# Tuning an antibody against TDRD12

The starting design is an antibody Fv that sits across strands and loops of TDRD12, a putative ATP-dependent RNA helicase from the silkworm Bombyx mori. Every structure and every change in binding described here is computed rather than measured.

Target sequence: LSKPKICWSQNKNTVKLKILIAGIEDYKLKIEDRAVAFSANHCDVEYGFKLELYGVVDVNKSRHSNKGQYVLVTMTKLMCRNWLALT

Starting design: VH: QVQLVQSGAEVKKPGASVKVSCKAFGYTFTGYYMHWVRQAPGQGLEWVGWIYPNSGYTKYAQKFQGRVTMTRDTSISTAYMELSRLRSDDTAVYYCARWDEDWDFGAFDIWGQGTMVTVSS VL: DIQMTQSPSSVSASVGDRVTIACRASQDISSYLNWYQQRPGKAPQLLIYAASSLQSGVPSRFSGSGSGTDFTLTINSLQPEDFATYYCQQYDSFPYTFGGGTKLEIK

The two are predicted to dock like this:
Amino acid sequence: LSKPKICWSQNKNTVKLKILIAGIEDYKLKIEDRAVAFSANHCDVEYGFKLELYGVVDVNKSRHSNKGQYVLVTMTKLMCRNWLALT
Amino acid sequence: QVQLVQSGAEVKKPGASVKVSCKAFGYTFTGYYMHWVRQAPGQGLEWVGWIYPNSGYTKYAQKFQGRVTMTRDTSISTAYMELSRLRSDDTAVYYCARWDEDWDFGAFDIWGQGTMVTVSS
Amino acid sequence: DIQMTQSPSSVSASVGDRVTIACRASQDISSYLNWYQQRPGKAPQLLIYAASSLQSGVPSRFSGSGSGTDFTLTINSLQPEDFATYYCQQYDSFPYTFGGGTKLEIK
């Protein structure tokens, strides 16, 4: 199971995660209070990971989309403060 | 000076193919996705597809799948779009456009001048 | 695919007028929306990215607003060079799609 490259950024209210797989057709992504899980098949390679997050997110105010060059995950923090790390 | 310069206008008959070139100047060609967008006379803009020049990897709009091929030659900083089995409704100006992105916000910041492709019998 | 609906399809206005152009997305696109200007016979040019950020070199009479599904381009104090067609474009979700355009004509 291959782990795609990821990068992330934040402000006080949000955490954004880029999953760096270009041209993906389909994927599964689950956002939980303190975790995010990803899986996909792309070009005959199985990709996946699960991250346990540093802080708690509001699942109902979190979203994701396929932006073509990558999948973007935007998570709304439950507490408006900077995290020291992604995980 | 950053710019994209496209090949000249083409007149083709139905069933033929056309290959349009787009040469990049003034920036690192392999560092940016290149898109193709077309515009039929008097009509709006329609996305055709993209190529990432570093890898050569492409993605096409579904309506062009099987008829369009996008390639590049990194040694001369040039992207190409070939459209086959031309029909009269392929008559359009074809633009190449650079996608410039700052983390998650991007845009088509540089466009070629356009290449008119006319398909008529 | 995300459908982008622009309104109006055309508008007549005079130099000095204030004009607003609307763009509506078929689903939430956050702020992943750009505006382009296309003068007759020319390639489109980027005006606004990220819904409200002005591209370098674009006059301050242009502004963009909105997020989610409803977006507006505003042109304050129209100049002769502003008579063109304007397109919105979403990039929240692939494939990227354009609005149908709004033609701004001299009255």

The prefixes H: and L: mark the antibody's heavy and light chains, and residues without a prefix belong to the target. Numbering runs sequentially along each chain.

In CDR-H3, H:W103 lies against C7, W8, S9, K16 and K18, while H:D104 forms a salt bridge with K16. CDR-L3 follows the stretch from R63 to G68, making hydrogen bonds along it. Each new design modifies the best so far, the incumbent, and is compared with it.

## 1. What does H:M34→L do?

H:M34, in CDR-H1, has no lasting contact with the target. The mutation is predicted to be harmless but no help, so the starting design stays. Leucine makes no contact either, although L:F94 now rests against N66. One hydrophobic side chain probably just stands in for another.

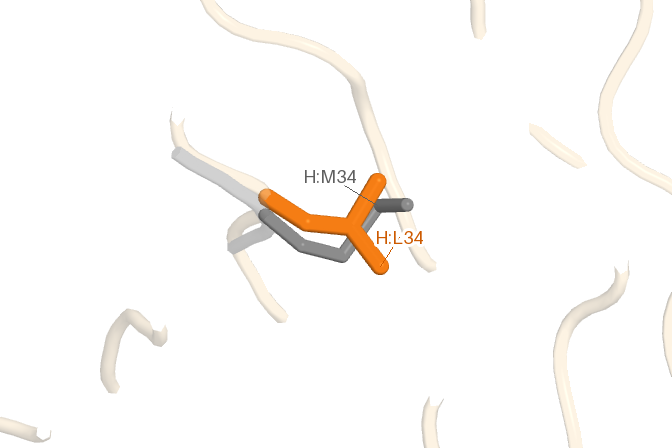
H:M34→L, with the old side chain gray and the new one orange; target residues, blue in close-ups, are too distant to appear. In every panel, a dashed line is a polar contact in that particular model; the discussion ignores those that don't recur across predictions.

## 2. How does H:N54→E fare?

H:N54 sits in CDR-H2 without engaging the target. Predicted affinity is higher with glutamate, and this design becomes the incumbent.

The glutamate finds no partner, but H:W50 now lies against G68 and Q69, and H:Y57 hydrogen-bonds to the backbone of A22. The effect may be indirect, through the loop's position or charge.

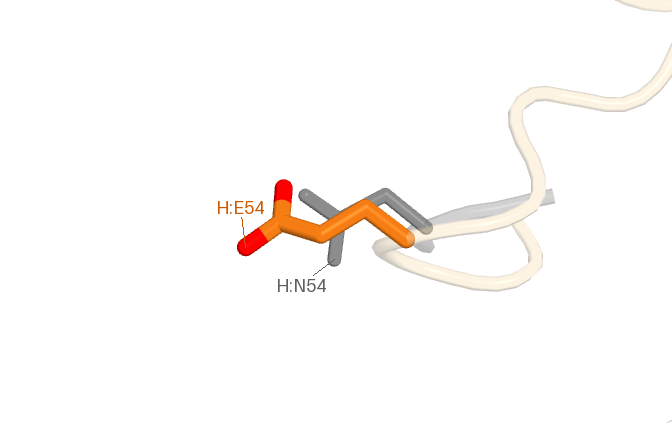
H:N54→E, with no target residue near enough to draw.

## 3. Does H:Y52→N change anything?

H:Y52, also in CDR-H2, holds no steady contact. Predicted affinity is about the same, and the mutation is not kept. Asparagine stays clear of the target, and the contacts just gained by H:W50 and H:Y57 disappear. That suggests they do not fully explain design 2's gain.

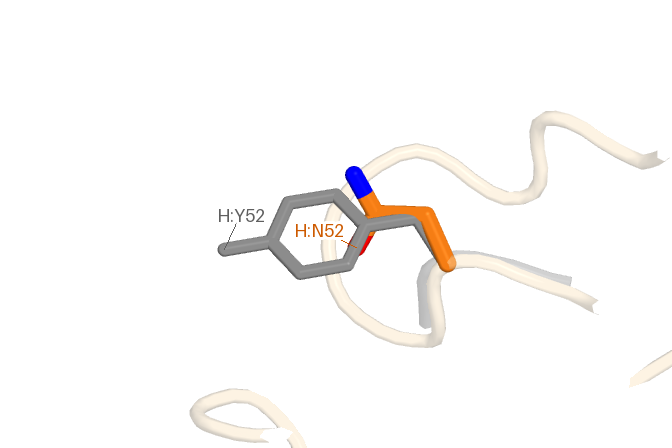
A close view of H:Y52→N.

## 4. What about H:G31→E, H:Y52→N and H:E54→N?

Neither H:G31 in CDR-H1 nor the two CDR-H2 residues engage the target. The combination is computed to be neutral, and the incumbent stays.

The replacements make no contacts. H:W50 and H:Y57 again lose their recent gains, while H:D104 adds a backbone hydrogen bond with K67. These shifts may offset one another.

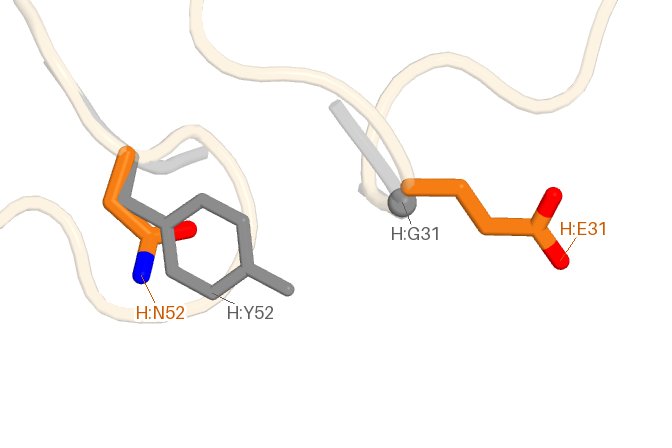
H:G31→E and H:Y52→N in close-up.

## 5. And H:G31→D with H:Y52→N and H:E54→N?

The same noncontacting residues change, now with a shorter acid replacing H:G31. This design is predicted to bind slightly more weakly and is set aside. Only aspartate versus glutamate separates it from design 4, and no contact change explains the dip.

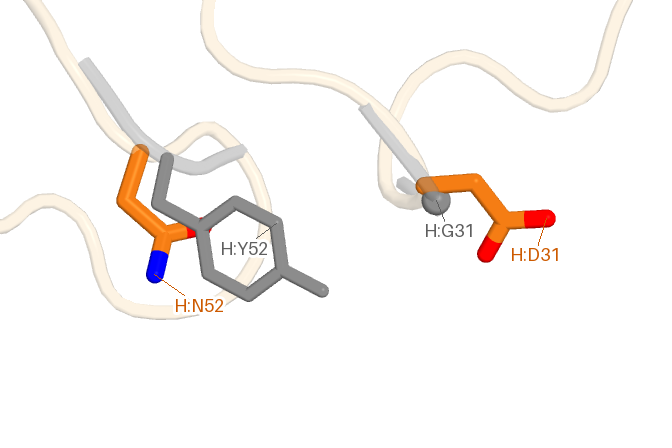
H:G31→D and H:Y52→N in close-up.

## 6. What happens when H:G106→A joins H:Y52→N and H:E54→N?

H:G106 belongs to CDR-H3 and, like the other two, lacks a steady target partner. The set is predicted to be harmful and is dropped.

None of the new residues engages the target. H:W103 gains contact with L17 and L72 but loses its backbone hydrogen bond with K18. L:D92 adds a backbone bond with K67, while H:Y57 loses its bond to A22 and H:K59 its packing against G23. Alanine may nudge CDR-H3, though it is not tested alone.

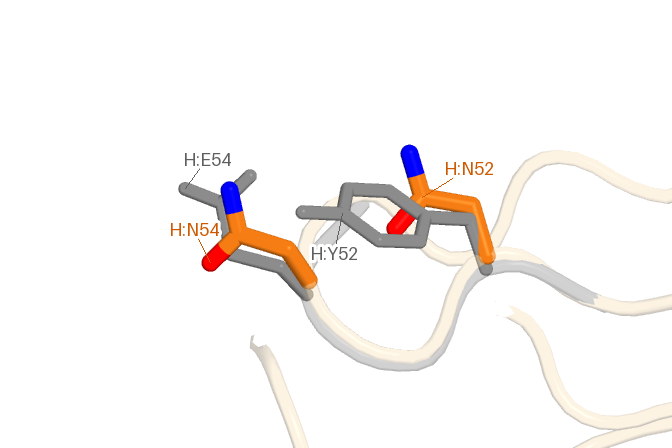
The CDR-H2 mutations H:Y52→N and H:E54→N.

## 7. What if H:G106→E accompanies H:Y52→N and H:E54→N?

Again, none of the outgoing residues holds on to the target. Predicted affinity is essentially unchanged, so the incumbent remains.

H:E106 forms a salt bridge with K67, and both hydrogen-bonds to and rests against Y70. H:E101 also pairs with K18, but design 2's added contacts vanish. There is evidently room for more than glycine here. The new charge pairs may only repay the lost contacts and the cost of shedding water.

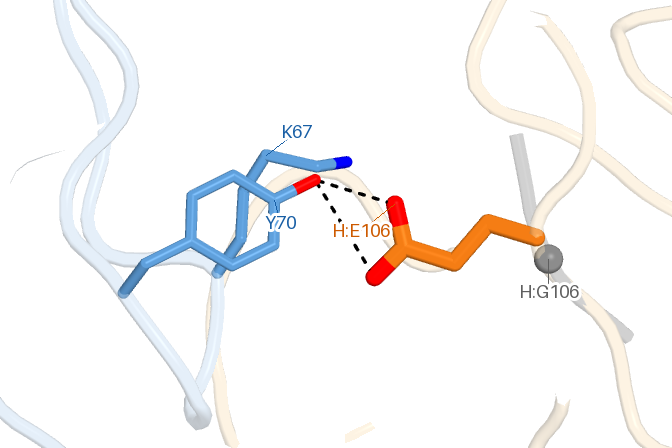
H:G106→E with target residues K67 and Y70.

## 8. How do H:Y33→W and L:S93→W play out?

H:Y33 in CDR-H1 leans on Q69, while L:S93 in CDR-L3 only grazes S65 and N66. The pair is computed to be slightly favorable, giving a new incumbent.

H:W33 covers A22 as well as Q69 and hydrogen-bonds to the latter. L:W93 spreads over Y27, S65 and N66. The broad rings plausibly bury more target surface, but neither can take the credit alone.

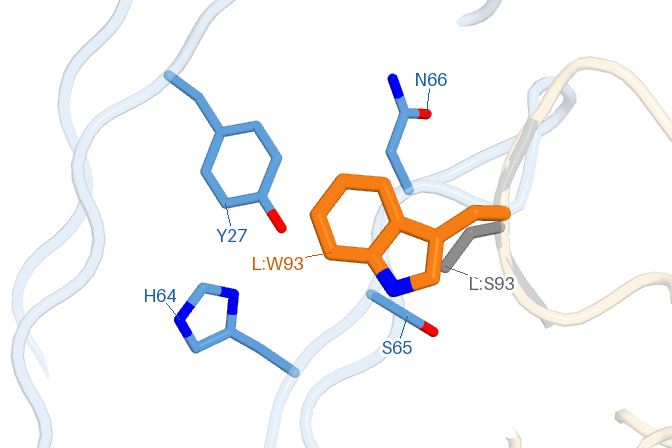
L:S93→W with target residues Y27, H64, S65 and N66.

## 9. What comes of H:Y52→N, H:S55→E and L:A51→S?

These residues, in CDR-H2 and CDR-L2, make no sustained contact. Together the mutations are predicted to be slightly helpful, and all three are carried forward. The replacements also stay off the target, and H:W33 loses its hydrogen bond to Q69, so the contacts leave this gain unexplained.

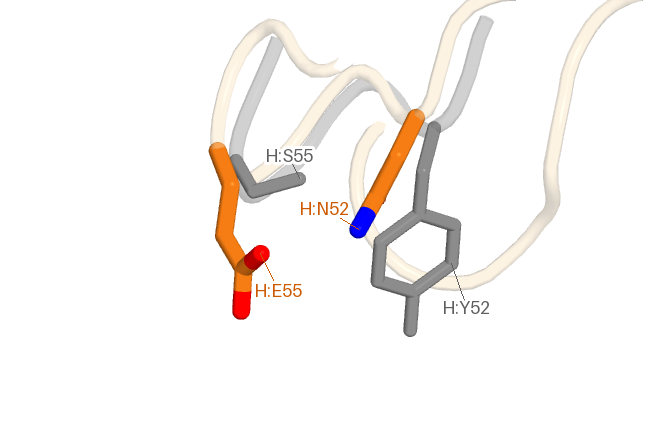
A close view of H:Y52→N and H:S55→E.

## 10. Do H:E54→N, H:D100→S and H:I110→V matter?

H:D100 and H:I110 lie in CDR-H3 and, like H:E54, have no target partner. The mutations are predicted to be harmless, with no gain to justify keeping them. Contacts are unchanged. Apparently neither acid is essential in this setting, despite the earlier predicted benefit of H:E54.

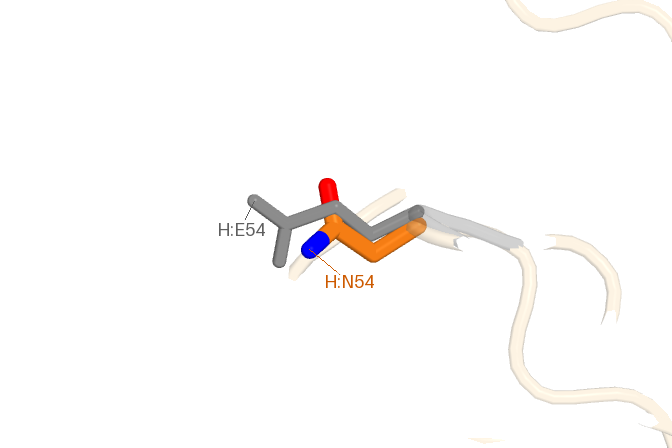
The site of H:E54→N.

## 11. Where do H:W99→T, H:E101→Y and L:F94→D lead?

In CDR-H3, H:W99 brushes Q69, and H:E101 lies against Y70 and hydrogen-bonds to it. In CDR-L3, L:F94 rests on N66 and G68 and shares a backbone-to-backbone hydrogen bond with N66. Predicted affinity is far lower, and the design is discarded.

The antibody can no longer be placed reliably, so new contacts cannot be read. Removing aromatic bulk while disturbing the bond to Y70 may undermine both loops, but no single mutation can be blamed.

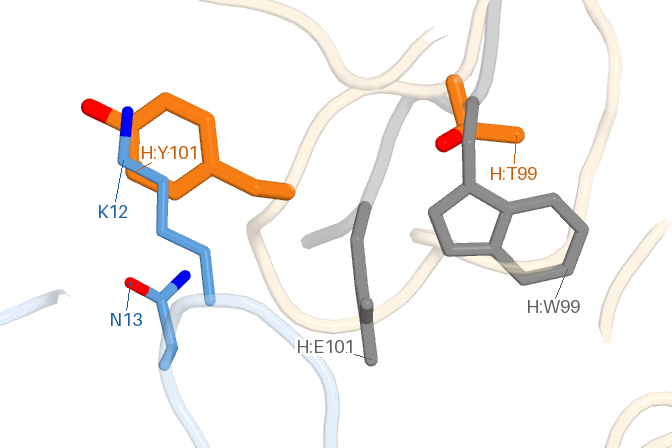
H:E101→Y and H:W99→T with target residues K12 and N13, the old binder superimposed on the new pose.

## 12. What do H:E54→N and H:I110→V do as a pair?

Both residues lack steady contacts, and this time H:D100 is left in place. The pair is computed to be neutral and is not adopted. No contacts shift. Comparison with design 10 suggests that aspartate and serine serve about equally at H:100.

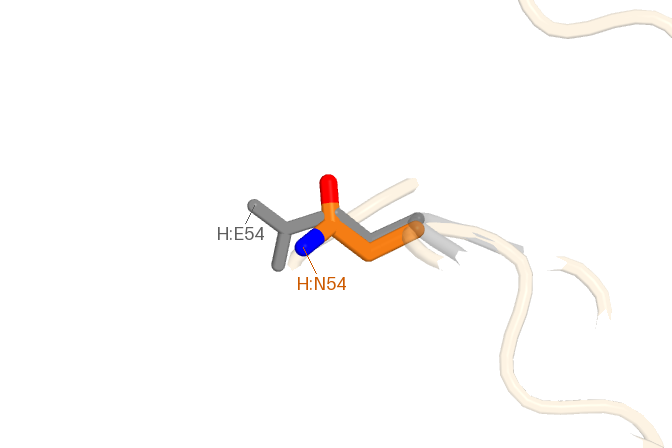
H:E54→N in close-up.

## 13. What is the effect of L:S30→Y and L:Y96→Q?

L:S30 in CDR-L1 touches R63, and L:Y96 in CDR-L3 hydrogen-bonds to the backbone of K67. Predicted binding hardly moves, leaving the incumbent in place.

L:Y30 lies against R63 and hydrogen-bonds to it, but L:Q96 lets go of K67 and L:D28 loses its backbone bond with R63. H:W50 also shifts from G68 and Q69 to A22 and G23. Gains and losses may roughly cancel.

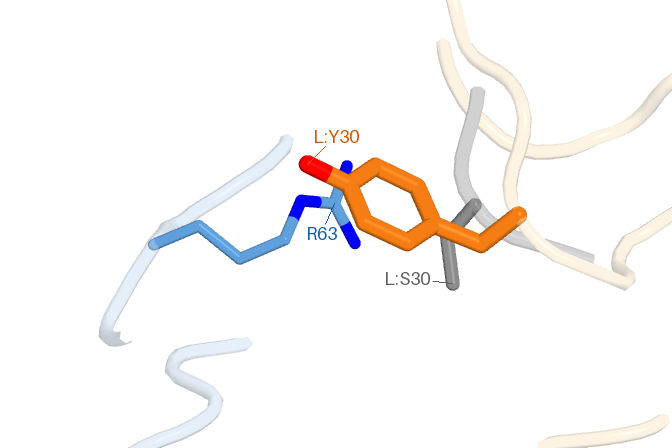
L:S30→Y beside the target's R63.

## 14. How do H:Y32→H, H:E54→N and L:Y96→W turn out?

H:Y32 in CDR-H1 and H:E54 stay off the target, while L:Y96 bonds to the K67 backbone. The combination is computed to be slightly unfavorable and is not kept.

Tryptophan preserves that hydrogen bond, and the other replacements make no contacts. Its bulk might fit less comfortably, but the contacts do not identify a cause.

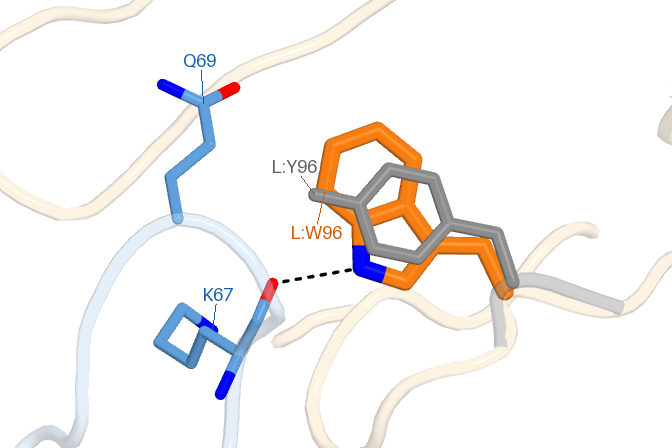
L:Y96→W with target residues K67 and Q69.

## The resulting antibody

Design 9 is the best overall and is predicted to bind far more tightly than the start, with a confidently modelled interface. It carries H:Y33→W, H:Y52→N, H:N54→E, H:S55→E, L:A51→S and L:S93→W.

Final design: VH: QVQLVQSGAEVKKPGASVKVSCKAFGYTFTGYWMHWVRQAPGQGLEWVGWINPEEGYTKYAQKFQGRVTMTRDTSISTAYMELSRLRSDDTAVYYCARWDEDWDFGAFDIWGQGTMVTVSS VL: DIQMTQSPSSVSASVGDRVTIACRASQDISSYLNWYQQRPGKAPQLLIYASSSLQSGVPSRFSGSGSGTDFTLTINSLQPEDFATYYCQQYDWFPYTFGGGTKLEIK

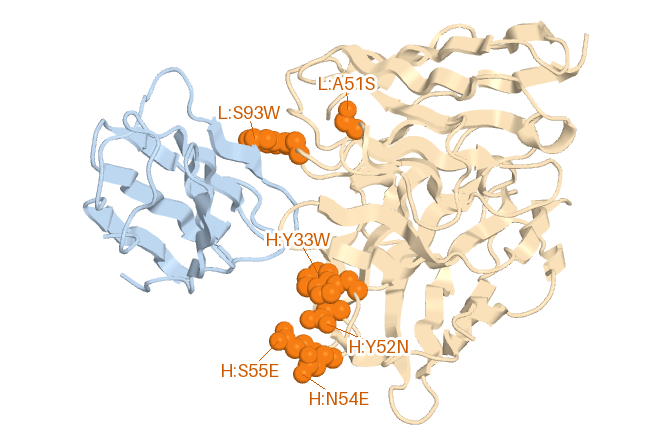
The final complex, with the target pale blue, the binder pale orange and side chains that differ from the start as orange spheres.

## What TDRD12 wants from a binder

The predictions favor aromatic packing flanked by acids that meet the target's positive charges. H:W103 covers the strands around W8 and K18, H:W50 and L:F94 meet the loop around G68, and H:E101 hydrogen-bonds to Y70. H:D104 and L:D92 pair with K16 and R63, while the basic H:K59 meets E25. Tryptophans at H:33 and L:93, introduced together, extend the packing for a small predicted gain.

Changes outside the contact surface, including acids in CDR-H2, can also raise predicted affinity, though the benefit seems to depend on context. Extra salt bridges or hydrogen bonds do not guarantee a gain. The predictions argue against the combination containing H:G106→A, mildly against those containing H:G31→D or L:Y96→W, and most strongly against making H:W99→T, H:E101→Y and L:F94→D together.